Side-chain requirements of a nanobody designed against a Flavobacteriales pyrophosphokinase

A tyrosine on a β-strand, lying between a hydrophobic helical face and a cluster of polar side chains, marked the site studied on 2-amino-4-hydroxy-6-hydroxymethyldihydropteridine pyrophosphokinase from Flavobacteriales. The binder was a 117-residue nanobody, numbered sequentially rather than by an antibody scheme. All structures and outcomes were computed predictions, untested by experiment.

Target sequence: MLYNHVVLLLGTNVGDKKKNIENAHVALYSVGLLIENHTIVLENQPVEFTSENLFFNQIIEAKTSLSPIELLKKIKKIEQDMGRKYAKPLDGEIYTDRLIDIDILYYNRINYVSKDLVIPHPRAFTRKFVLDLLSML

Starting nanobody: QVQLVESGGGLVQPGGSLRLSCAASRSIESFFIVGWYRQAPGKERESVASHFVFGVTDYADSVKGRFTISRDNAKNTVYLQMNSLKPEDTAVYYCTTYDLSATRRSWGQGTQVTVSS

In the starting model, binder Phe32, Val53, Phe54 and Leu100 surrounded that tyrosine, target Tyr106. CDR2 extended along the helical face, while CDR3 covered the strands around target Glu61. Each variant was made from, and compared with, the running best, initially this design.

(1) F52W, in CDR2, ranked far worse than the starting design. Binder Phe52 had rested against target Leu131 and Leu134, whereas the variant could not be placed reliably. The larger indole may have fitted poorly against these helical leucines.

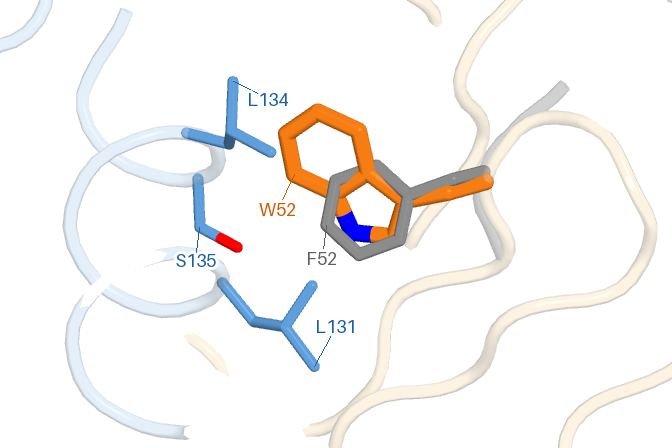
F52W is overlaid on the earlier pose beside target Leu131, Leu134 and Ser135, with the old side chain gray, the new one orange and target residues blue. The close-ups each come from a single predicted structure, whose polar contacts are dashed; the text follows the consensus of the predictions, so the two can differ.

(2) S30A+F54W was predicted to weaken binding. In CDR1, alanine only grazed target Arg109, as serine had. In CDR2, Trp54 kept the contacts of phenylalanine with target Tyr106 and Phe125 and added Leu134, while binder Phe32 gained target Val7 and Leu137. These added contacts did not explain the decline.

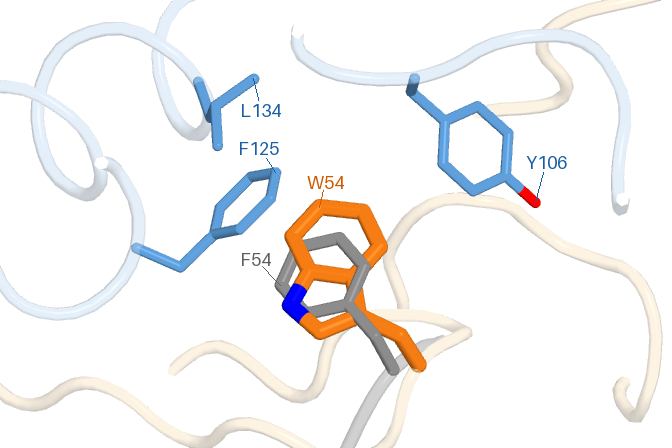
F54W is shown with target Tyr106, Phe125 and Leu134.

(3) F54I+T103Y scored far below the running best, and no dependable complex emerged. The pair removed an aromatic ring from target Tyr106 and Phe125 and enlarged a CDR3 threonine that had touched target Glu36 and hydrogen-bonded to Glu61. Either change could have been responsible.

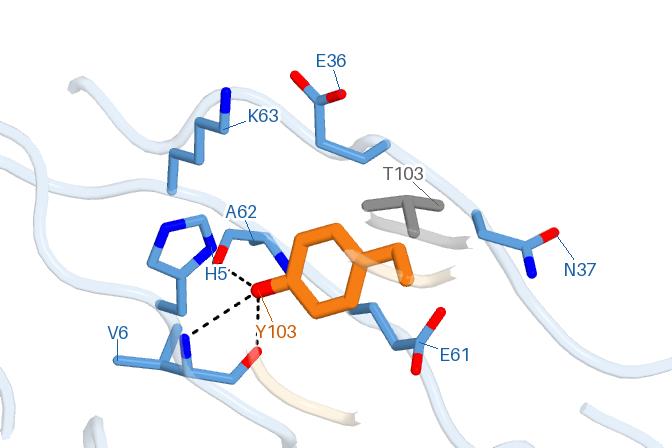
T103Y is shown among target residues including Glu36, Asn37, Glu61 and Lys63.

(4) T57L+L100Y was expected to hurt greatly. Thr57 in CDR2 had only brushed target Leu131, but Leu100 in CDR3 had nestled among target His5, Val7, Glu61 and Tyr106. Crowding by tyrosine might explain why the variant had no reliable placement, although that change was not isolated.

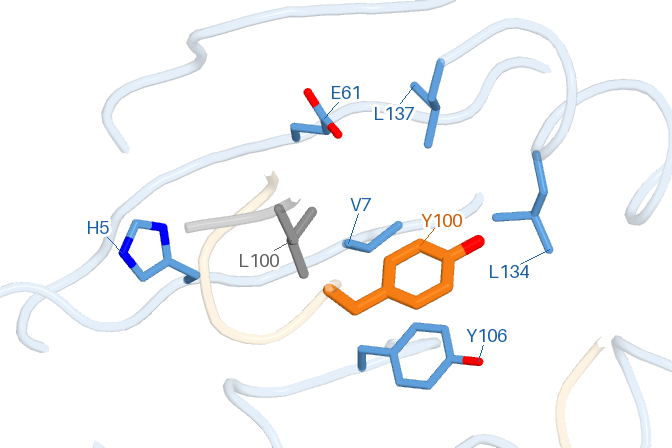
L100Y is shown with target residues including His5, Val7, Glu61 and Tyr106.

(5) L100R+S101T, both in CDR3, ranked far worse and left the binding geometry uncertain. Arginine brought length and charge to the leucine's partly hydrophobic site, and threonine added a branch where serine had met target His5. Their effects could not be separated.

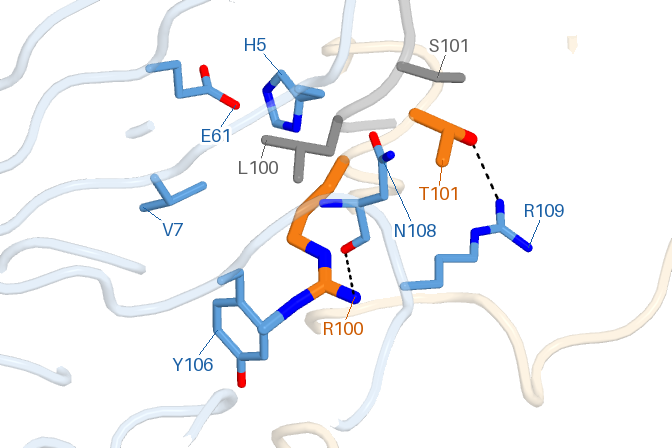
L100R+S101T is shown near target His5, Val7, Glu61 and Tyr106.

(6) Y59F+R105S was predicted to weaken binding sharply, and gave no trustworthy pose. Tyr59 in CDR2 had bonded to target Lys128 through its backbone, which phenylalanine shares. Suspicion therefore fell more on losing Arg105 in CDR3, which had hydrogen-bonded to the backbone of target Ser135 and Leu137.

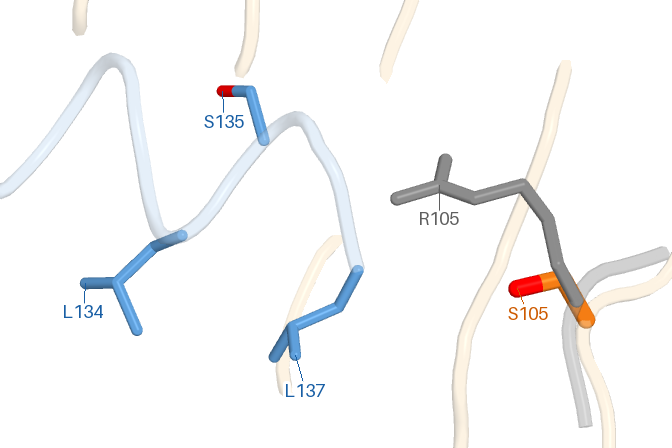
R105S is overlaid on the earlier pose beside target Leu134, Ser135 and Leu137.

(7) S50L+T103I+R105K scored far below the running best, with no settled arrangement. Binder Ser50 in CDR2 and Thr103 lost the hydroxyls that had bonded to target Ser135 and Glu61, respectively. Lysine kept the charge of Arg105 but lacked its broad hydrogen-bonding group. Any of these losses may have mattered.

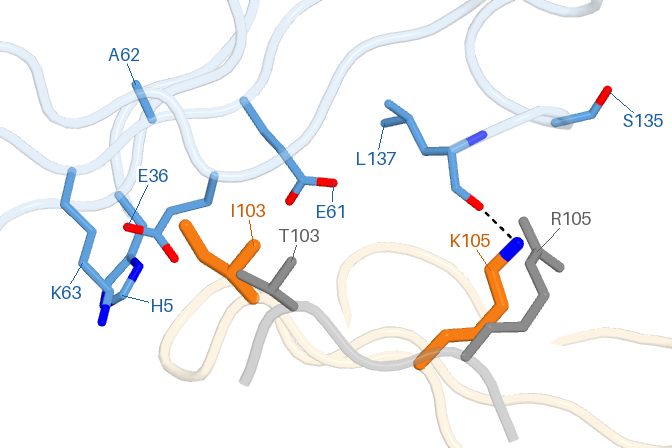
T103I+R105K is shown with target residues including Glu36, Glu61, Ser135 and Leu137.

(8) R105E alone ranked far worse, and the complex could not be modelled with confidence. Arginine can donate hydrogen bonds to backbone carbonyls, such as those of target Ser135 and Leu137 at the helix end. Glutamate cannot, which probably removed an anchor.

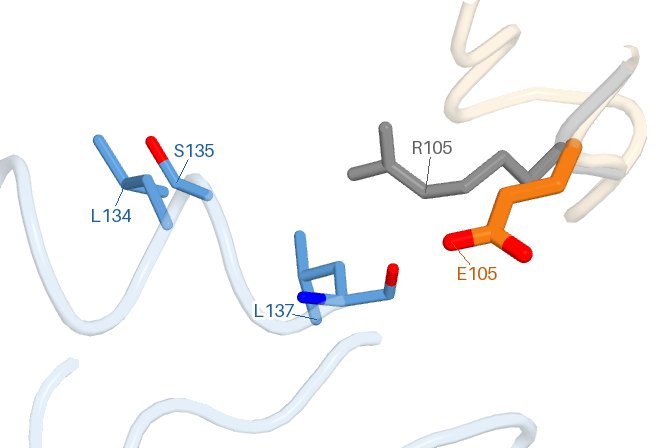
R105E is overlaid on the earlier pose beside target Leu134, Ser135 and Leu137.

(9) L100Q+S101T+R105I was expected to hurt severely. It put a polar amide where leucine had met target Val7 and Tyr106, added a branch beside target His5, and again removed the arginine's donors. No reliable pose remained, and losing the arginine may have been enough.

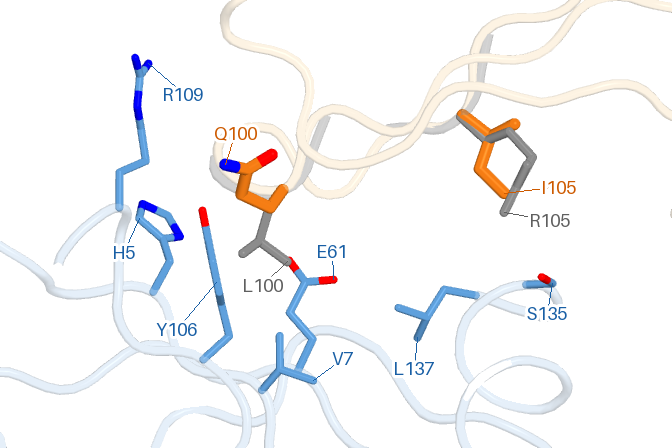
L100Q+R105I is overlaid on the earlier pose near target Val7, Tyr106, Ser135 and Leu137.

(10) F54I+Y98R scored below the running best. Binder Ile54 retained target Tyr106 and Phe125 and added Pro120. In CDR3, Tyr98 had hydrogen-bonded to target Asn37 and Glu61 and leaned on Leu137, whereas arginine made only a salt bridge to Glu61. Binder Asp99 gained a salt bridge to target Arg109, but binder Leu100 lost target Val7 and Glu61. The new charge pairs apparently did not repay the losses.

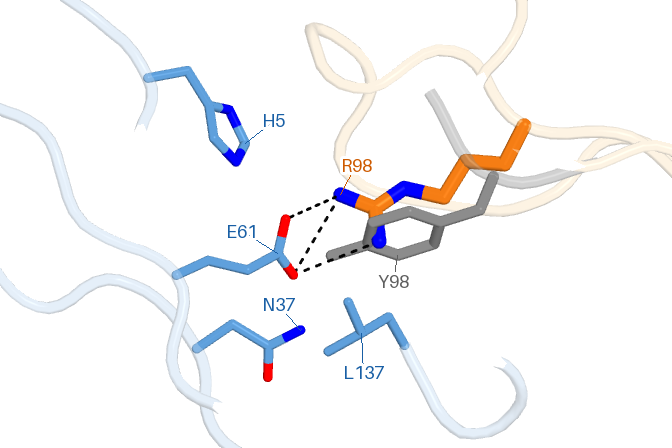
Y98R is shown with target His5, Asn37, Glu61 and Leu137.

(11) S50Y was predicted to weaken binding. Serine had hydrogen-bonded to target Ser135, while tyrosine lay against that residue and bonded to its backbone. Despite gains elsewhere, binder Val53 lost target Tyr106 and binder Tyr59 lost target Lys128, suggesting that the ring displaced CDR2.

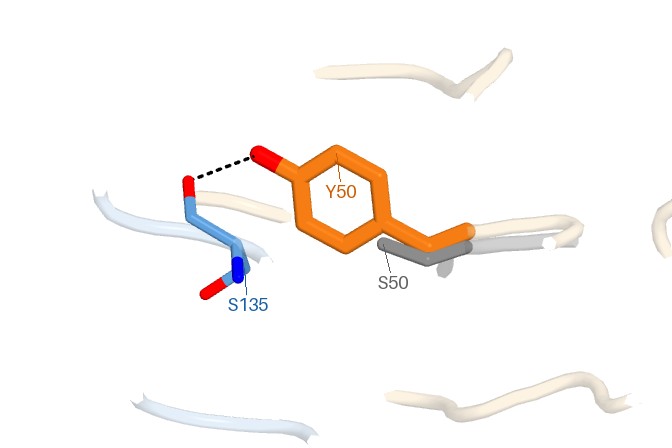
S50Y is shown with target Ser135.

(12) T103S ranked far better and became the running best. Serine kept the hydrogen bond to target Glu61 without threonine's packing against Glu36 and Glu61, and binder Phe32 gained target Val7 and Leu137. Removing a methyl group from this acidic patch may have let the binder settle more closely, consistent with the poor results of variants carrying tyrosine or isoleucine here.

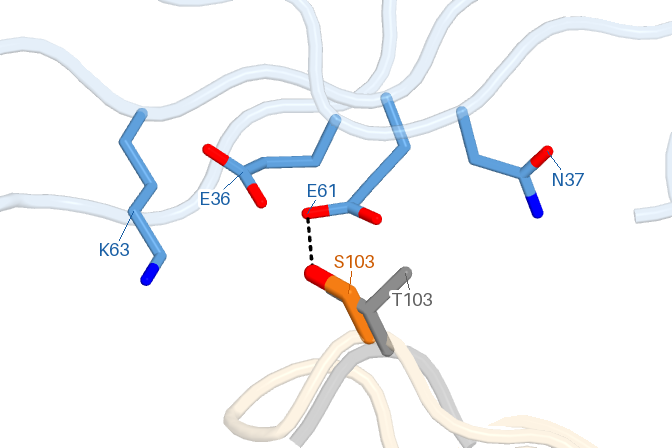
T103S is shown with target Glu36, Asn37, Glu61 and Lys63.

(13) R105T scored far below the new running best and could not be positioned reliably. Threonine was presumably too short to replace arginine's bonds to the backbone of target Ser135 and Leu137. A neutral replacement was thus costly, as an acidic one had been.

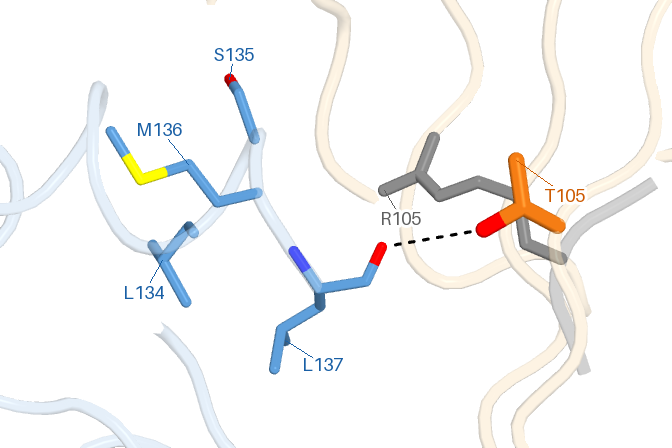
R105T is shown with target Leu134, Ser135, Met136 and Leu137.

(14) S30D+D58N+Y59Q was predicted to strengthen binding and was carried forward. Asp58 in CDR2 had formed a salt bridge with target Lys128 but sat near the like charge of target Asp132. Asparagine hydrogen-bonded to both. Binder positions 30 and 59 kept their backbone bonds to target Arg109 and Lys128, respectively. Binder Glu29 gained a backbone bond to that arginine, and framework Asp61 a salt bridge to that lysine. Relief of repulsion was a plausible cause, though D58N was not tested alone.

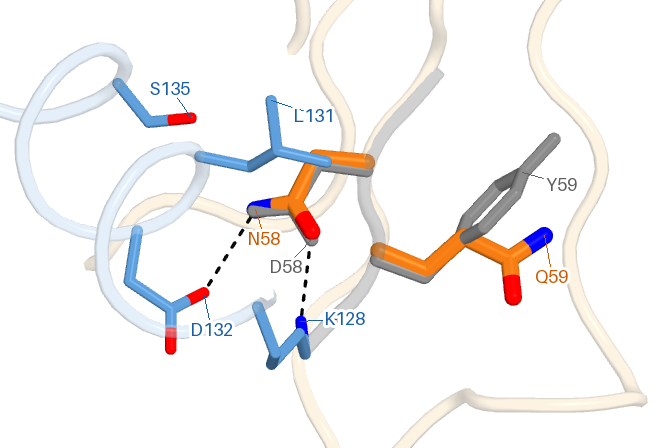
D58N+Y59Q is shown with target Lys128, Leu131, Asp132 and Ser135.

(15) F31Y+F52I+N58P ranked far worse. Position 31 in CDR1 stayed at the fringe of target Arg109. Binder Ile52 kept target Leu134 but lost Leu131, and binder Pro58 gave up the bonds to target Lys128 and Asp132. Binder Ser50 also lost target Ser135. Together the changes appeared to loosen the hold on the helix, despite new loop contacts by binder Phe54.

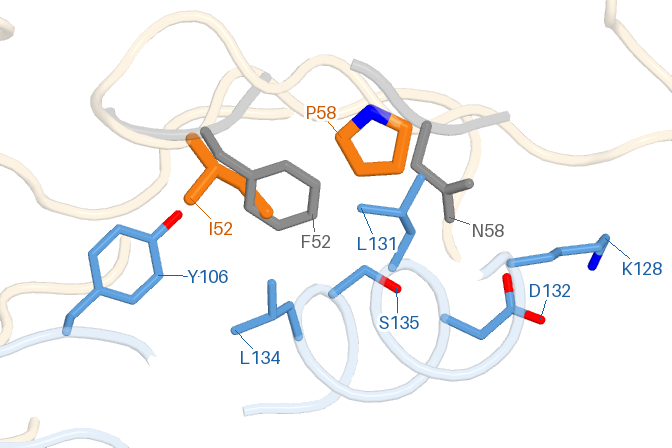
F52I+N58P is shown with target residues including Lys128, Leu131, Asp132 and Leu134.

(16) I33S+V53P was expected to help, and both changes were kept. Ile33 in CDR1 had skimmed target Leu134, while serine made no lasting contact. In CDR2, Pro53 preserved valine's contact with target Tyr106, added a backbone hydrogen bond to it and reached Arg109. Binder Phe54 exchanged target Phe125 for Arg109 and Ile110, and binder Phe52 and Val56 lost target Leu131. Proline may have favored a useful loop shape, but its contribution was not isolated.

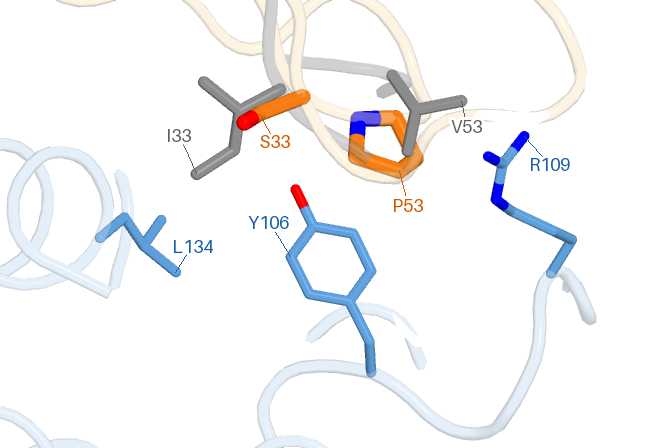
I33S+V53P is shown with target Tyr106, Arg109 and Leu134.

The best design overall carried S30D+I33S+V53P+D58N+Y59Q+T103S. It ranked far better than the start, and its interface was predicted with confidence.

Final nanobody: QVQLVESGGGLVQPGGSLRLSCAASRSIEDFFSVGWYRQAPGKERESVASHFPFGVTNQADSVKGRFTISRDNAKNTVYLQMNSLKPEDTAVYYCTTYDLSASRRSWGQGTQVTVSS

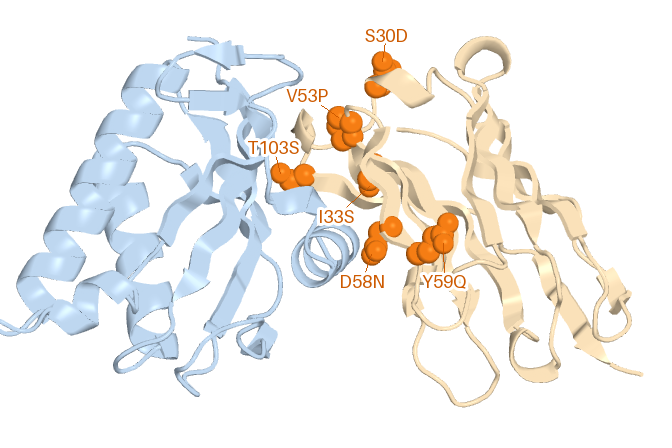
The final complex is shown with the target pale blue, the binder pale orange and side chains that differ from the start as orange spheres.

The predictions favored a hydrophobic center of binder Phe32, Phe52, Phe54 and Leu100 over target Val7, Tyr106 and Leu134, bordered by well-sized polar groups. These were a small hydroxyl at binder 103 and tyrosine at 98 for target Glu61, serine at binder 50 and framework Tyr37 for target Ser135, and arginine at binder 105 for the backbone at the helix end. With support only from combined changes, they also favored a neutral amide at binder 58, between target Lys128 and Asp132, and proline at binder 53, beside target Tyr106. They argued against replacing binder Arg105 or enlarging positions 50 and 52 and, less directly, against bulk at 103 and aromatic or polar residues at 100. Additional contacts alone did not ensure a better-ranked design.